# Reading an Interface Through Its Mutations: A Minibinder for Valyl-tRNA Synthetase

## The target

The target is valyl-tRNA synthetase from Pseudomonas, the enzyme that joins valine to its tRNA; the chain used here may be one domain of it.

Target sequence: MRNVKITLIALALASGTTVAQGKALREGDRYMCSWGAGTAARAQELKLAGVSLYAARQKIQRYKFDKSWMRMMAMGITEQTYDSPSRLKPTAVRASFYEECVRYKLARK

The site lies mostly on helices. Its middle is rich in methionine, with Met72, Met73 and Met75 close to Trp69. Around this greasy patch the surface is charged: Arg71, Lys105 and Arg108 are positive, while Glu79 and Asp83 are negative. Tyr104 and Ser68 add polar groups.

## The starting design

The binder is a 68-residue minibinder.

Starting sequence: DPEEDRAIDAYVEGMRLVRKAERGEPDLEKLKKALAELKRILEEVKDGPEAEVIREAIDLLEEVIKKL

The predicted pose of the binder on its target:
């Protein structure tokens, strides 16, 4: 198993939607994508360090979440990251997650 | 909060099943159950901040099921 793209956001971004839009991304969606990208990078760091999924969920759950949806997404992102066979660097995961998230939000809104 | 935990667990399971289906291993029975559970939870949270996240998961589940 090689060169498997990270399945990034918990949503349909894994579908590879390429609909580029000229319209602006909503500020709330930009924040969610940026926050999600950071969470994905952190989960990837833990995965590469050999931390179990269970322990990674516990560590990430201790973050202070301003909103309840953040905790929900954080757990989904952590599971998605561990379910992926990817060994990409966390910085690559952050970038890929953000790009896919933005693409998804633009395509569906 | 037990209700919030239930919503998180249902969301995580739904997304796991979507990923499994995208890998070519769909479980139609479980996908339908996950969809029904998330729709029930959406009714409970209505306009709560989780609603958008849950709605997106529902959309994904529906898309995957439709292709089967």
């Amino acid at each position: 198993m090689r060169n498997v793209k990270i399945t990034l956001i918990a949503l349909a971004l894994a579908s590879g939607t390429t609909v580029a839009q000229g319209k602006a991304l909503r500020e709330g969606d930009r924040y969610m994508c940026s926050w999600g990208a950071g969470t994905a990078a952190r989960a990837q760091e833990l995965k590469l360090a050999g931390v179990s999924l269970y322990a990674a969920r516990q560590k990430i759950q201790r973050y202070k979440f301003d909103k309840s949806w953040m905790r929900m997404m954080a757990m989904g992102i952590t599971e998605q990251t561990y379910d992926s066979p990817s060994r990409l660097k966390p910085t690559a995961v952050r970038a890929s997650f953000y790009e896919e998230c933005v693409r998804y939000k633009l395509a569906r809104k | 909060d037990p209700e919030e935990d239930r919503a998180i667990d249902a969301y995580v399971e739904g997304m796991r099943l979507v990923r499994k289906a995208e890998r070519g291993e769909p479980d139609l029975e479980k996908l339908k159950k996950a969809l029904a559970e998330l729709k029930r939870i959406l009714e409970e949270v209505k306009d709560g901040p989780e609603a958008e996240v849950i709605r997106e998961a529902i959309d994904l589940l529906e898309e995957v099921i439709k292709k089967l």

Two of its helices hold most of the contacts. On helix 1, Ile8, Tyr11 and Val12 cover the target's methionines, Glu4 pairs with Arg71, and Arg19 and Arg23 pair with Asp83. On helix 3, Pro49 and Val53 rest against Trp69, Glu50 and Ile54 meet Met72, and Glu56 lies by Tyr104 and Lys105.

Every structure and every outcome here is computed, by scoring interfaces that a model generated, and none is measured. Whether any of these designs really binds is unknown. Each trial mutates the current lead, and a mutant replaces that lead only if it ranks higher.

## Trial 1: Glu3 to Phe

Glu3, near the start of binder helix 1, becomes Phe, and the mutant is level with the starting design by the score. The lead stays. Neither side chain has a steady contact with the target, which probably explains why even a change from acid to aromatic matters so little.

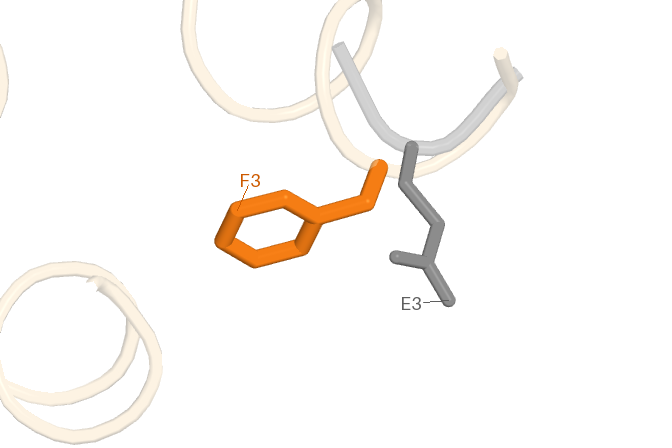
Glu3 to Phe, with the old side chain in gray and the new one in orange; no target residue, which would be blue, is close enough to be drawn. Here and below, any dashes link polar atoms that lie close in one sampled model; a bond that most other predictions lack is treated as absent in the text.

## Trial 2: Tyr11 to Gln

With Tyr11 to Gln, in the middle of helix 1, the design is predicted to bind worse. Tyr11 lies against the target's Met72 in the current lead; for Gln11 the model offers no placement firm enough to read. A likely reason is that a polar amide suits a methionine surface less well than an aromatic ring.

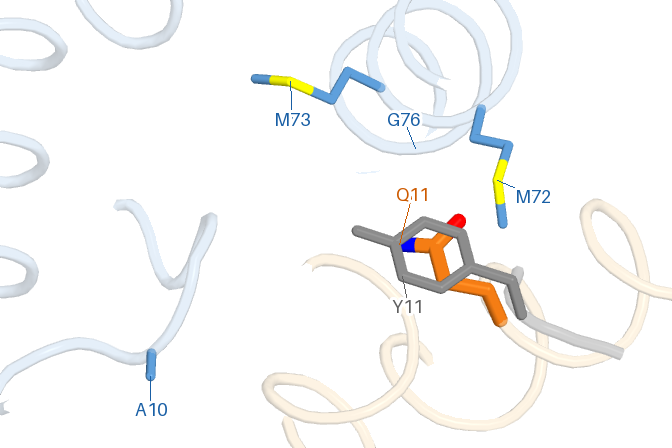
Tyr11 to Gln, beside the target's Ala10, Met72, Met73 and Gly76.

## Trial 3: Val12 to Asn and Glu56 to Val

Val12 to Asn on helix 1 and Glu56 to Val on helix 3 together make a far poorer predicted binder. Val12 covers the target's Met75 and Glu79, while Glu56 touches Tyr104 and forms a salt bridge with Lys105. The mutant's pose is too uncertain to show what replaces these contacts. Perhaps polarity is misplaced at 12 and a useful charge is lost at 56, but the pair cannot be separated.

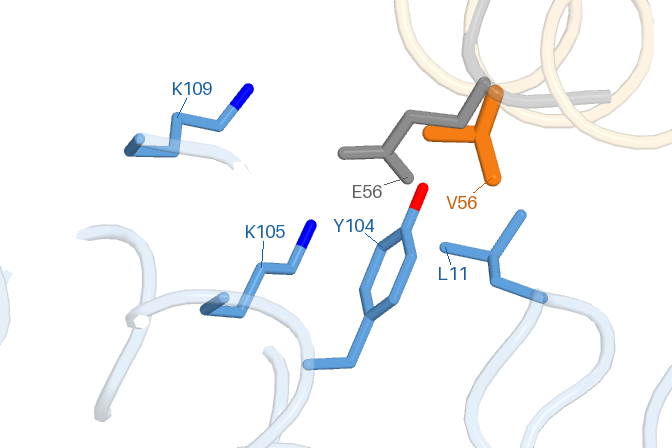
Glu56 to Val, laid onto the earlier design's pose, with the target's Leu11, Tyr104, Lys105 and Lys109.

## Trial 4: Glu50 to Lys and Ile54 to Leu

Glu50 to Lys and Ile54 to Leu, both on helix 3, give a design that is superior by the score, and it becomes the current lead. Glu50 hydrogen-bonds to the target's Ser68 and touches Met72; Lys50 touches both residues, and Leu54 keeps Ile54's contact with Met72. The pose also shifts, bringing Glu22 against Ile6 and Asp47 into a hydrogen bond with Ser68. The contacts do not say which mutation deserves the credit.

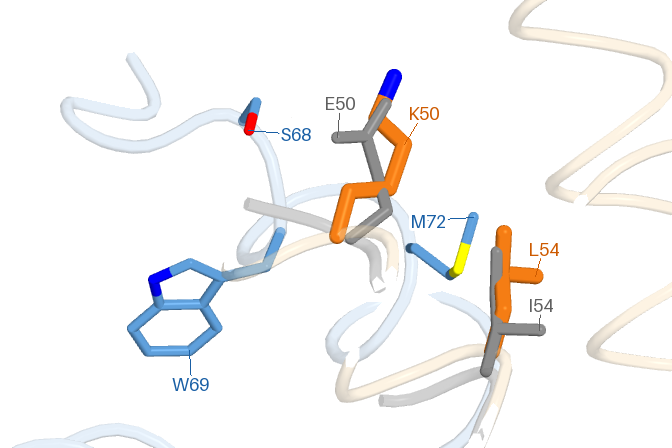
Glu50 to Lys and Ile54 to Leu, with the target's Ser68, Trp69 and Met72.

## Trial 5: Tyr11 to Lys

Tyr11 to Lys, on helix 1, is computed to be strongly unfavorable. Again Tyr11's contact with the target's Met72 is at stake, and again the mutant has no dependable pose. Gln also ranks lower here, so the shared fault is probably the loss of the aromatic ring from a greasy surface.

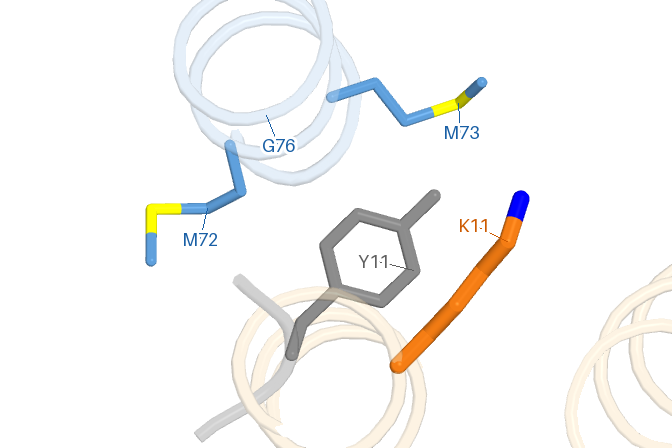
Tyr11 to Lys, with the target's Met72, Met73 and Gly76.

## Trial 6: Glu52 to Ile

When Glu52 on helix 3 becomes Ile, the result is inferior by the score. Glu52 makes only marginal contact with the target's Arg26 in the current lead, and Ile52 makes no steady contact at all. The likely cost is a negative charge removed from near a positive one.

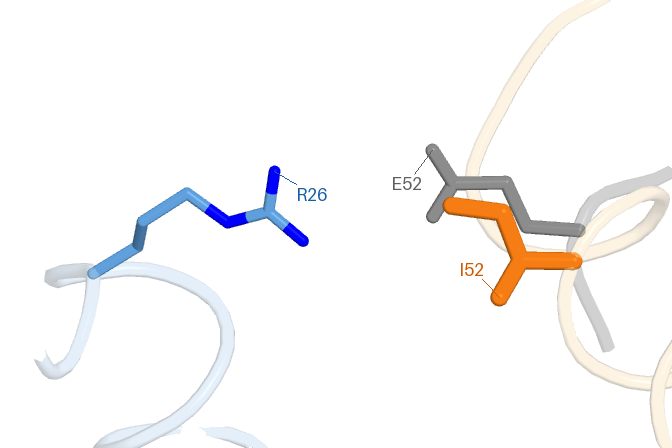
Glu52 to Ile, with the target's Arg26.

## Trial 7: Val12 to Gln and Pro49 to Ala

Val12 to Gln on helix 1, combined with Pro49 to Ala at the start of helix 3, is predicted to bind far worse. Val12 covers the target's Met75 and Glu79, and Pro49 rests on Trp69. Neither replacement can be placed with confidence. Gln is more polar than Val and Ala is smaller than Pro, so either change may weaken the greasy contact, and the trial cannot apportion the blame.

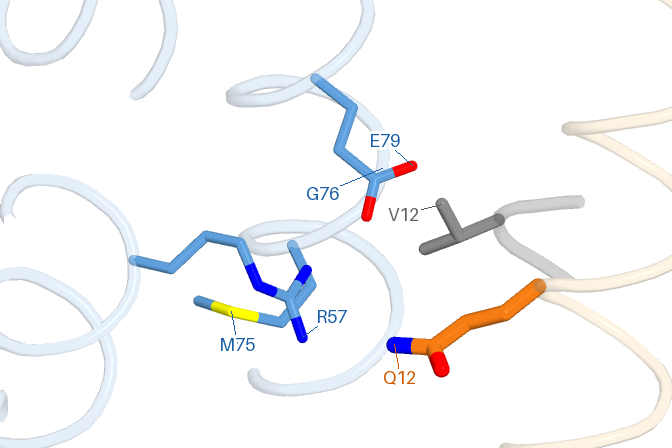
Val12 to Gln, with the target's Arg57, Met75, Gly76 and Glu79.

## Trial 8: Arg23 to Asp and Leu54 to His

Arg23 to Asp, late in helix 1, and Leu54 to His, on helix 3, yield a far poorer predicted binder. Arg23 forms a salt bridge with the target's Asp83, and Leu54 covers Met72. The mutant's pose is unreliable. Asp23 would set negative against negative, a plausible cause, though His54 may contribute too.

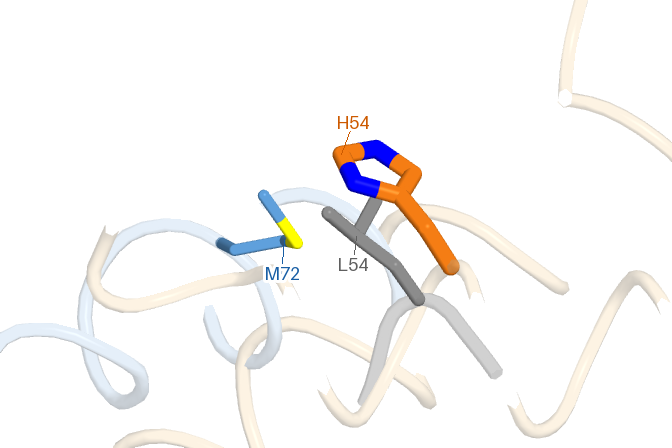
Leu54 to His, laid onto the earlier design's pose, with the target's Met72.

## Trial 9: Arg19 to Tyr and Glu63 to Gln

Arg19 to Tyr on helix 1 and Glu63 to Gln on helix 3 are together computed to be highly unfavorable. Arg19 touches the target's Gln80 and forms a salt bridge with Asp83, whereas Glu63 has no steady contact. No trustworthy pose emerges for the mutant. Losing the positive charge at 19 is the likelier cause, but the pairing leaves that unproven.

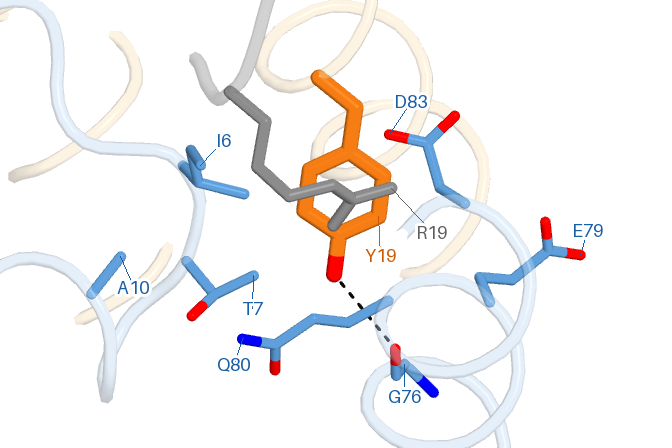
Arg19 to Tyr, with the target's Ile6, Thr7, Ala10, Gly76, Glu79, Gln80 and Asp83.

## Trial 10: Glu4 to Tyr and Glu22 to Val

Glu4 to Tyr and Glu22 to Val, toward opposite ends of helix 1, leave the design far inferior by the score. Glu4 forms a salt bridge with the target's Arg71. Glu22 touches Ile6 and Thr7, and its side chain hydrogen-bonds to the backbone of Thr7. Neither new residue can be placed reliably. Both mutations remove an acid that has a polar partner, which may explain the drop, but not how it divides.

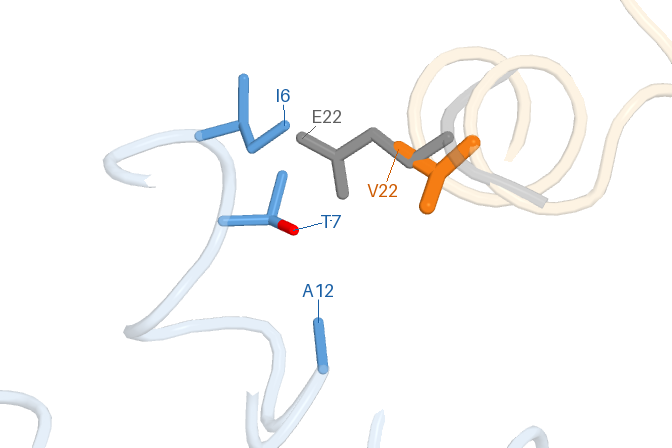
Glu22 to Val, laid onto the earlier design's pose, with the target's Ile6, Thr7 and Ala12.

## Trial 11: Leu60 to Lys

Leu60 to Lys, toward the end of helix 3, is predicted to bind far better and becomes the current lead. Leu60 touches the target's Ile6, while Lys60 has no steady contact, so the gain does not come from a visible new partner. The pose shifts: Tyr11 reaches Gly76, and Lys50 hydrogen-bonds to Ser68 and touches Trp69, while Glu22 leaves Ile6 and Asp47 loses its bond to Ser68. Perhaps a charged chain simply suits this sparsely contacted position better than a greasy one.

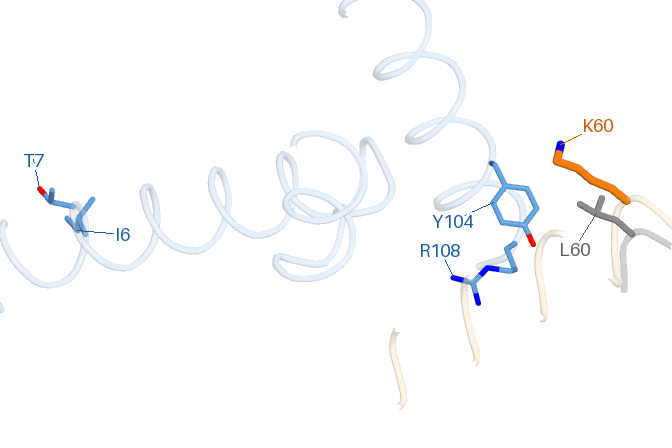
Leu60 to Lys, with the target's Ile6, Thr7, Tyr104 and Arg108.

## Trial 12: Arg23 to Asp

Arg23 to Asp, now made alone on helix 1, gives a far poorer predicted binder. The salt bridge between Arg23 and the target's Asp83 is replaced by an arrangement the model cannot settle. Repulsion between two acids is the probable reason. This mutation is damaging by itself, so His54 in the earlier pair remains unjudged.

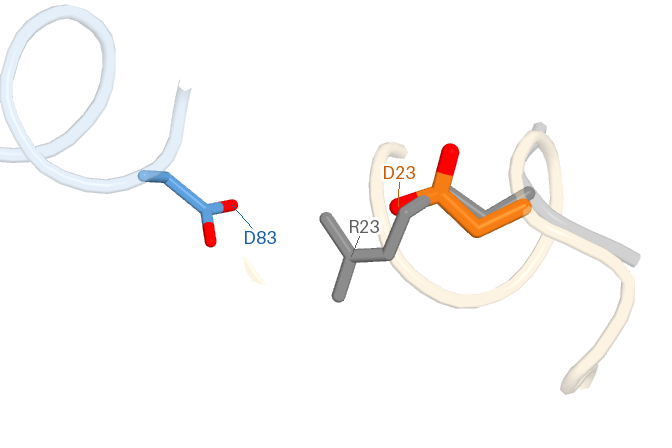
Arg23 to Asp, laid onto the earlier design's pose, with the target's Asp83.

## Trial 13: Pro49 to Trp

Pro49 to Trp, at the start of helix 3, is superior by the score, and the mutant becomes the current lead. Pro49 touches only Trp69 of the target; Trp49 touches Trp69, Gly28, Tyr31 and Met32. Lys50 gives up its contact with Trp69. The gain probably reflects the size of the new aromatic side chain, which covers more of a largely greasy surface.

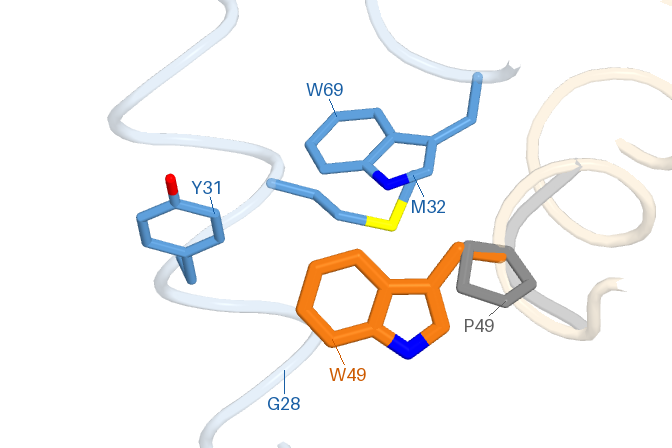
Pro49 to Trp, with the target's Gly28, Tyr31, Met32 and Trp69.

## Trial 14: Arg23 to Lys

Arg23 to Lys, on helix 1, comes out even with the current lead, which is kept. Lys23 retains the salt bridge with the target's Asp83, although Tyr11 loses its contact with Gly76. Positive charge seems to be what counts here, since Arg and Lys rank alike while Asp ranks far lower.

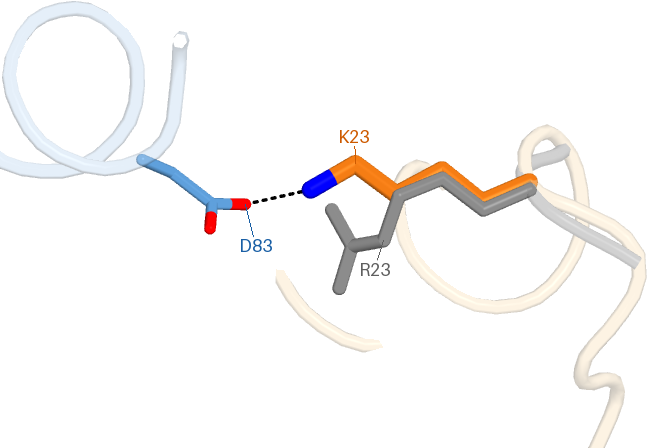
Arg23 to Lys, with the target's Asp83.

## Trial 15: Val53 to Met

Val53 to Met, on helix 3, is predicted to bind worse, even though the new side chain touches more of the target: Met32 and Met73 as well as Met72. Elsewhere, Lys50 and Asp59 lose hydrogen bonds to Ser68 and Tyr104, and Tyr11 leaves Gly76. Asp47 gains a bond to Ser68, and Lys50 touches Ser68 and Trp69. The longer side chain may disturb its neighbors more than it helps.

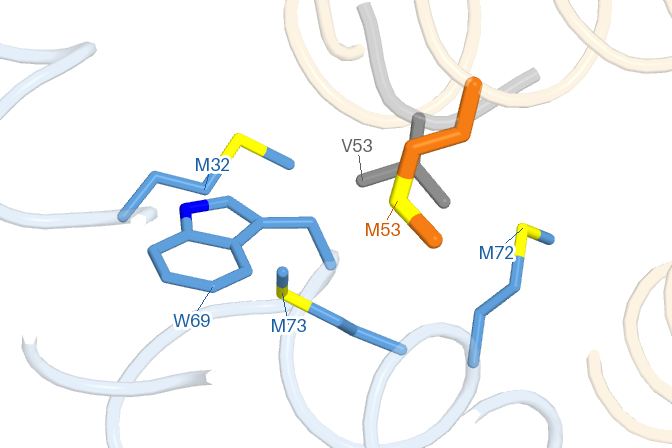
Val53 to Met, with the target's Met32, Trp69, Met72 and Met73.

## Trial 16: Glu56 to Ile and Asp59 to Ser

Glu56 to Ile and Asp59 to Ser, neighbors on helix 3, are together computed to be very unfavorable. Both original residues touch the target's Tyr104, and Asp59 also hydrogen-bonds to it. The mutant's contacts cannot be read with confidence. Two negative charges vanish near Lys105, a possible cause, but the shares of the two mutations stay unknown.

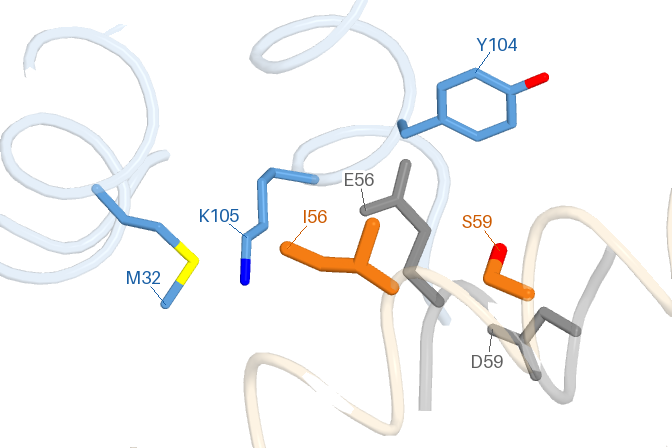
Glu56 to Ile and Asp59 to Ser, with the target's Met32, Tyr104 and Lys105.

## Trial 17: Asp47 to Glu and Glu56 to Lys

Asp47 to Glu, in the loop before helix 3, and Glu56 to Lys, on that helix, produce a far inferior design by the score. Asp47 only grazes the target's Trp69, and Glu56 touches Tyr104. The mutant has no reliable pose. Lys56 would put a positive charge near Lys105 and Arg108, which makes it the likelier culprit, though not a proven one.

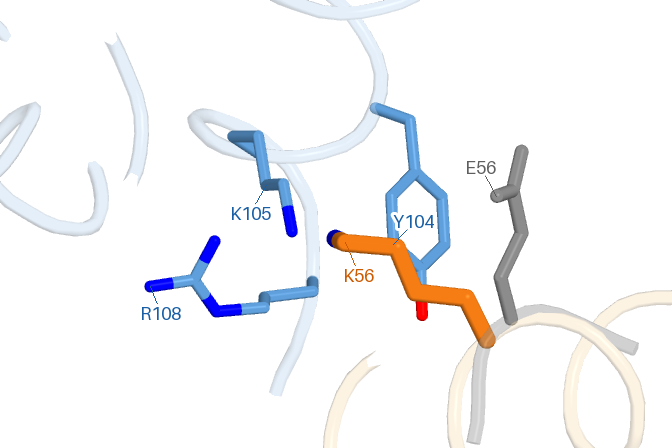
Glu56 to Lys, laid onto the earlier design's pose, with the target's Tyr104, Lys105 and Arg108.

## Trial 18: Glu56 to Leu

Glu56 to Leu, alone on helix 3, makes a far poorer predicted binder. Here the pose is readable: Leu56 keeps the contact with the target's Tyr104 and adds Leu13. Glu4 gains contact with Ser68, while Lys50 loses its hydrogen bond there. Since greasy contact is kept, the missing negative charge is the more likely problem.

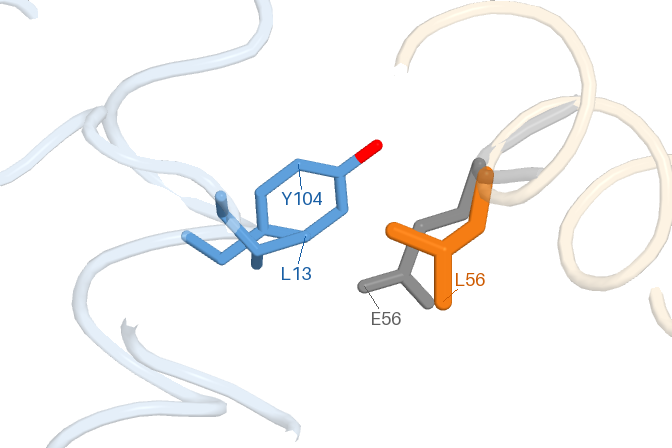
Glu56 to Leu, with the old binder laid onto the new pose and the target's Leu13 and Tyr104.

## The final design

The best design overall is the lead set by Pro49 to Trp, which also carries Glu50 to Lys, Ile54 to Leu and Leu60 to Lys. It is predicted to bind far better than the starting design, and its modelled interface is confident.

Final sequence: DPEEDRAIDAYVEGMRLVRKAERGEPDLEKLKKALAELKRILEEVKDGWKAEVLREAIDKLEEVIKKL

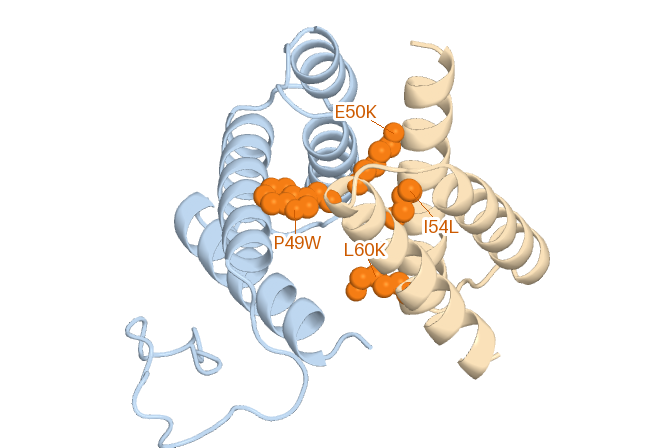
The whole final complex, with the target in pale blue, the binder in pale orange and the side chains that differ from the start as orange spheres.

## What this target wants from a binder

The predictions favor a greasy center with charges matched around it. Against Met72 and its neighbors, position 11 wants an aromatic residue, since Gln and Lys both rank lower. Position 12 appears to want a compact greasy one, though Asn and Gln were tried only in pairs. Val53 is preferred to the longer Met. Position 49 favors a broad aromatic that can spread over Trp69, Tyr31 and Met32.

Facing Asp83, position 23 needs a positive charge, from Arg or Lys; Arg19 probably serves the same end. Near Lys105 and Arg108, position 56 needs its acid: Leu fails alone, and Val, Ile and Lys fail in pairs. Glu52 is also worth keeping, and Glu4, Glu22 and Asp59 probably are. Lys60 is strongly favored over Leu without a clear contact to explain it, while Lys50 and Leu54 are supported only as a pair.

What to avoid, then, is polar or charged side chains in place of Tyr11, an acid facing Asp83, and the loss of negative charge beside the target's basic residues. Trial 15 adds a caution: more contact at one position does not guarantee a better predicted binder.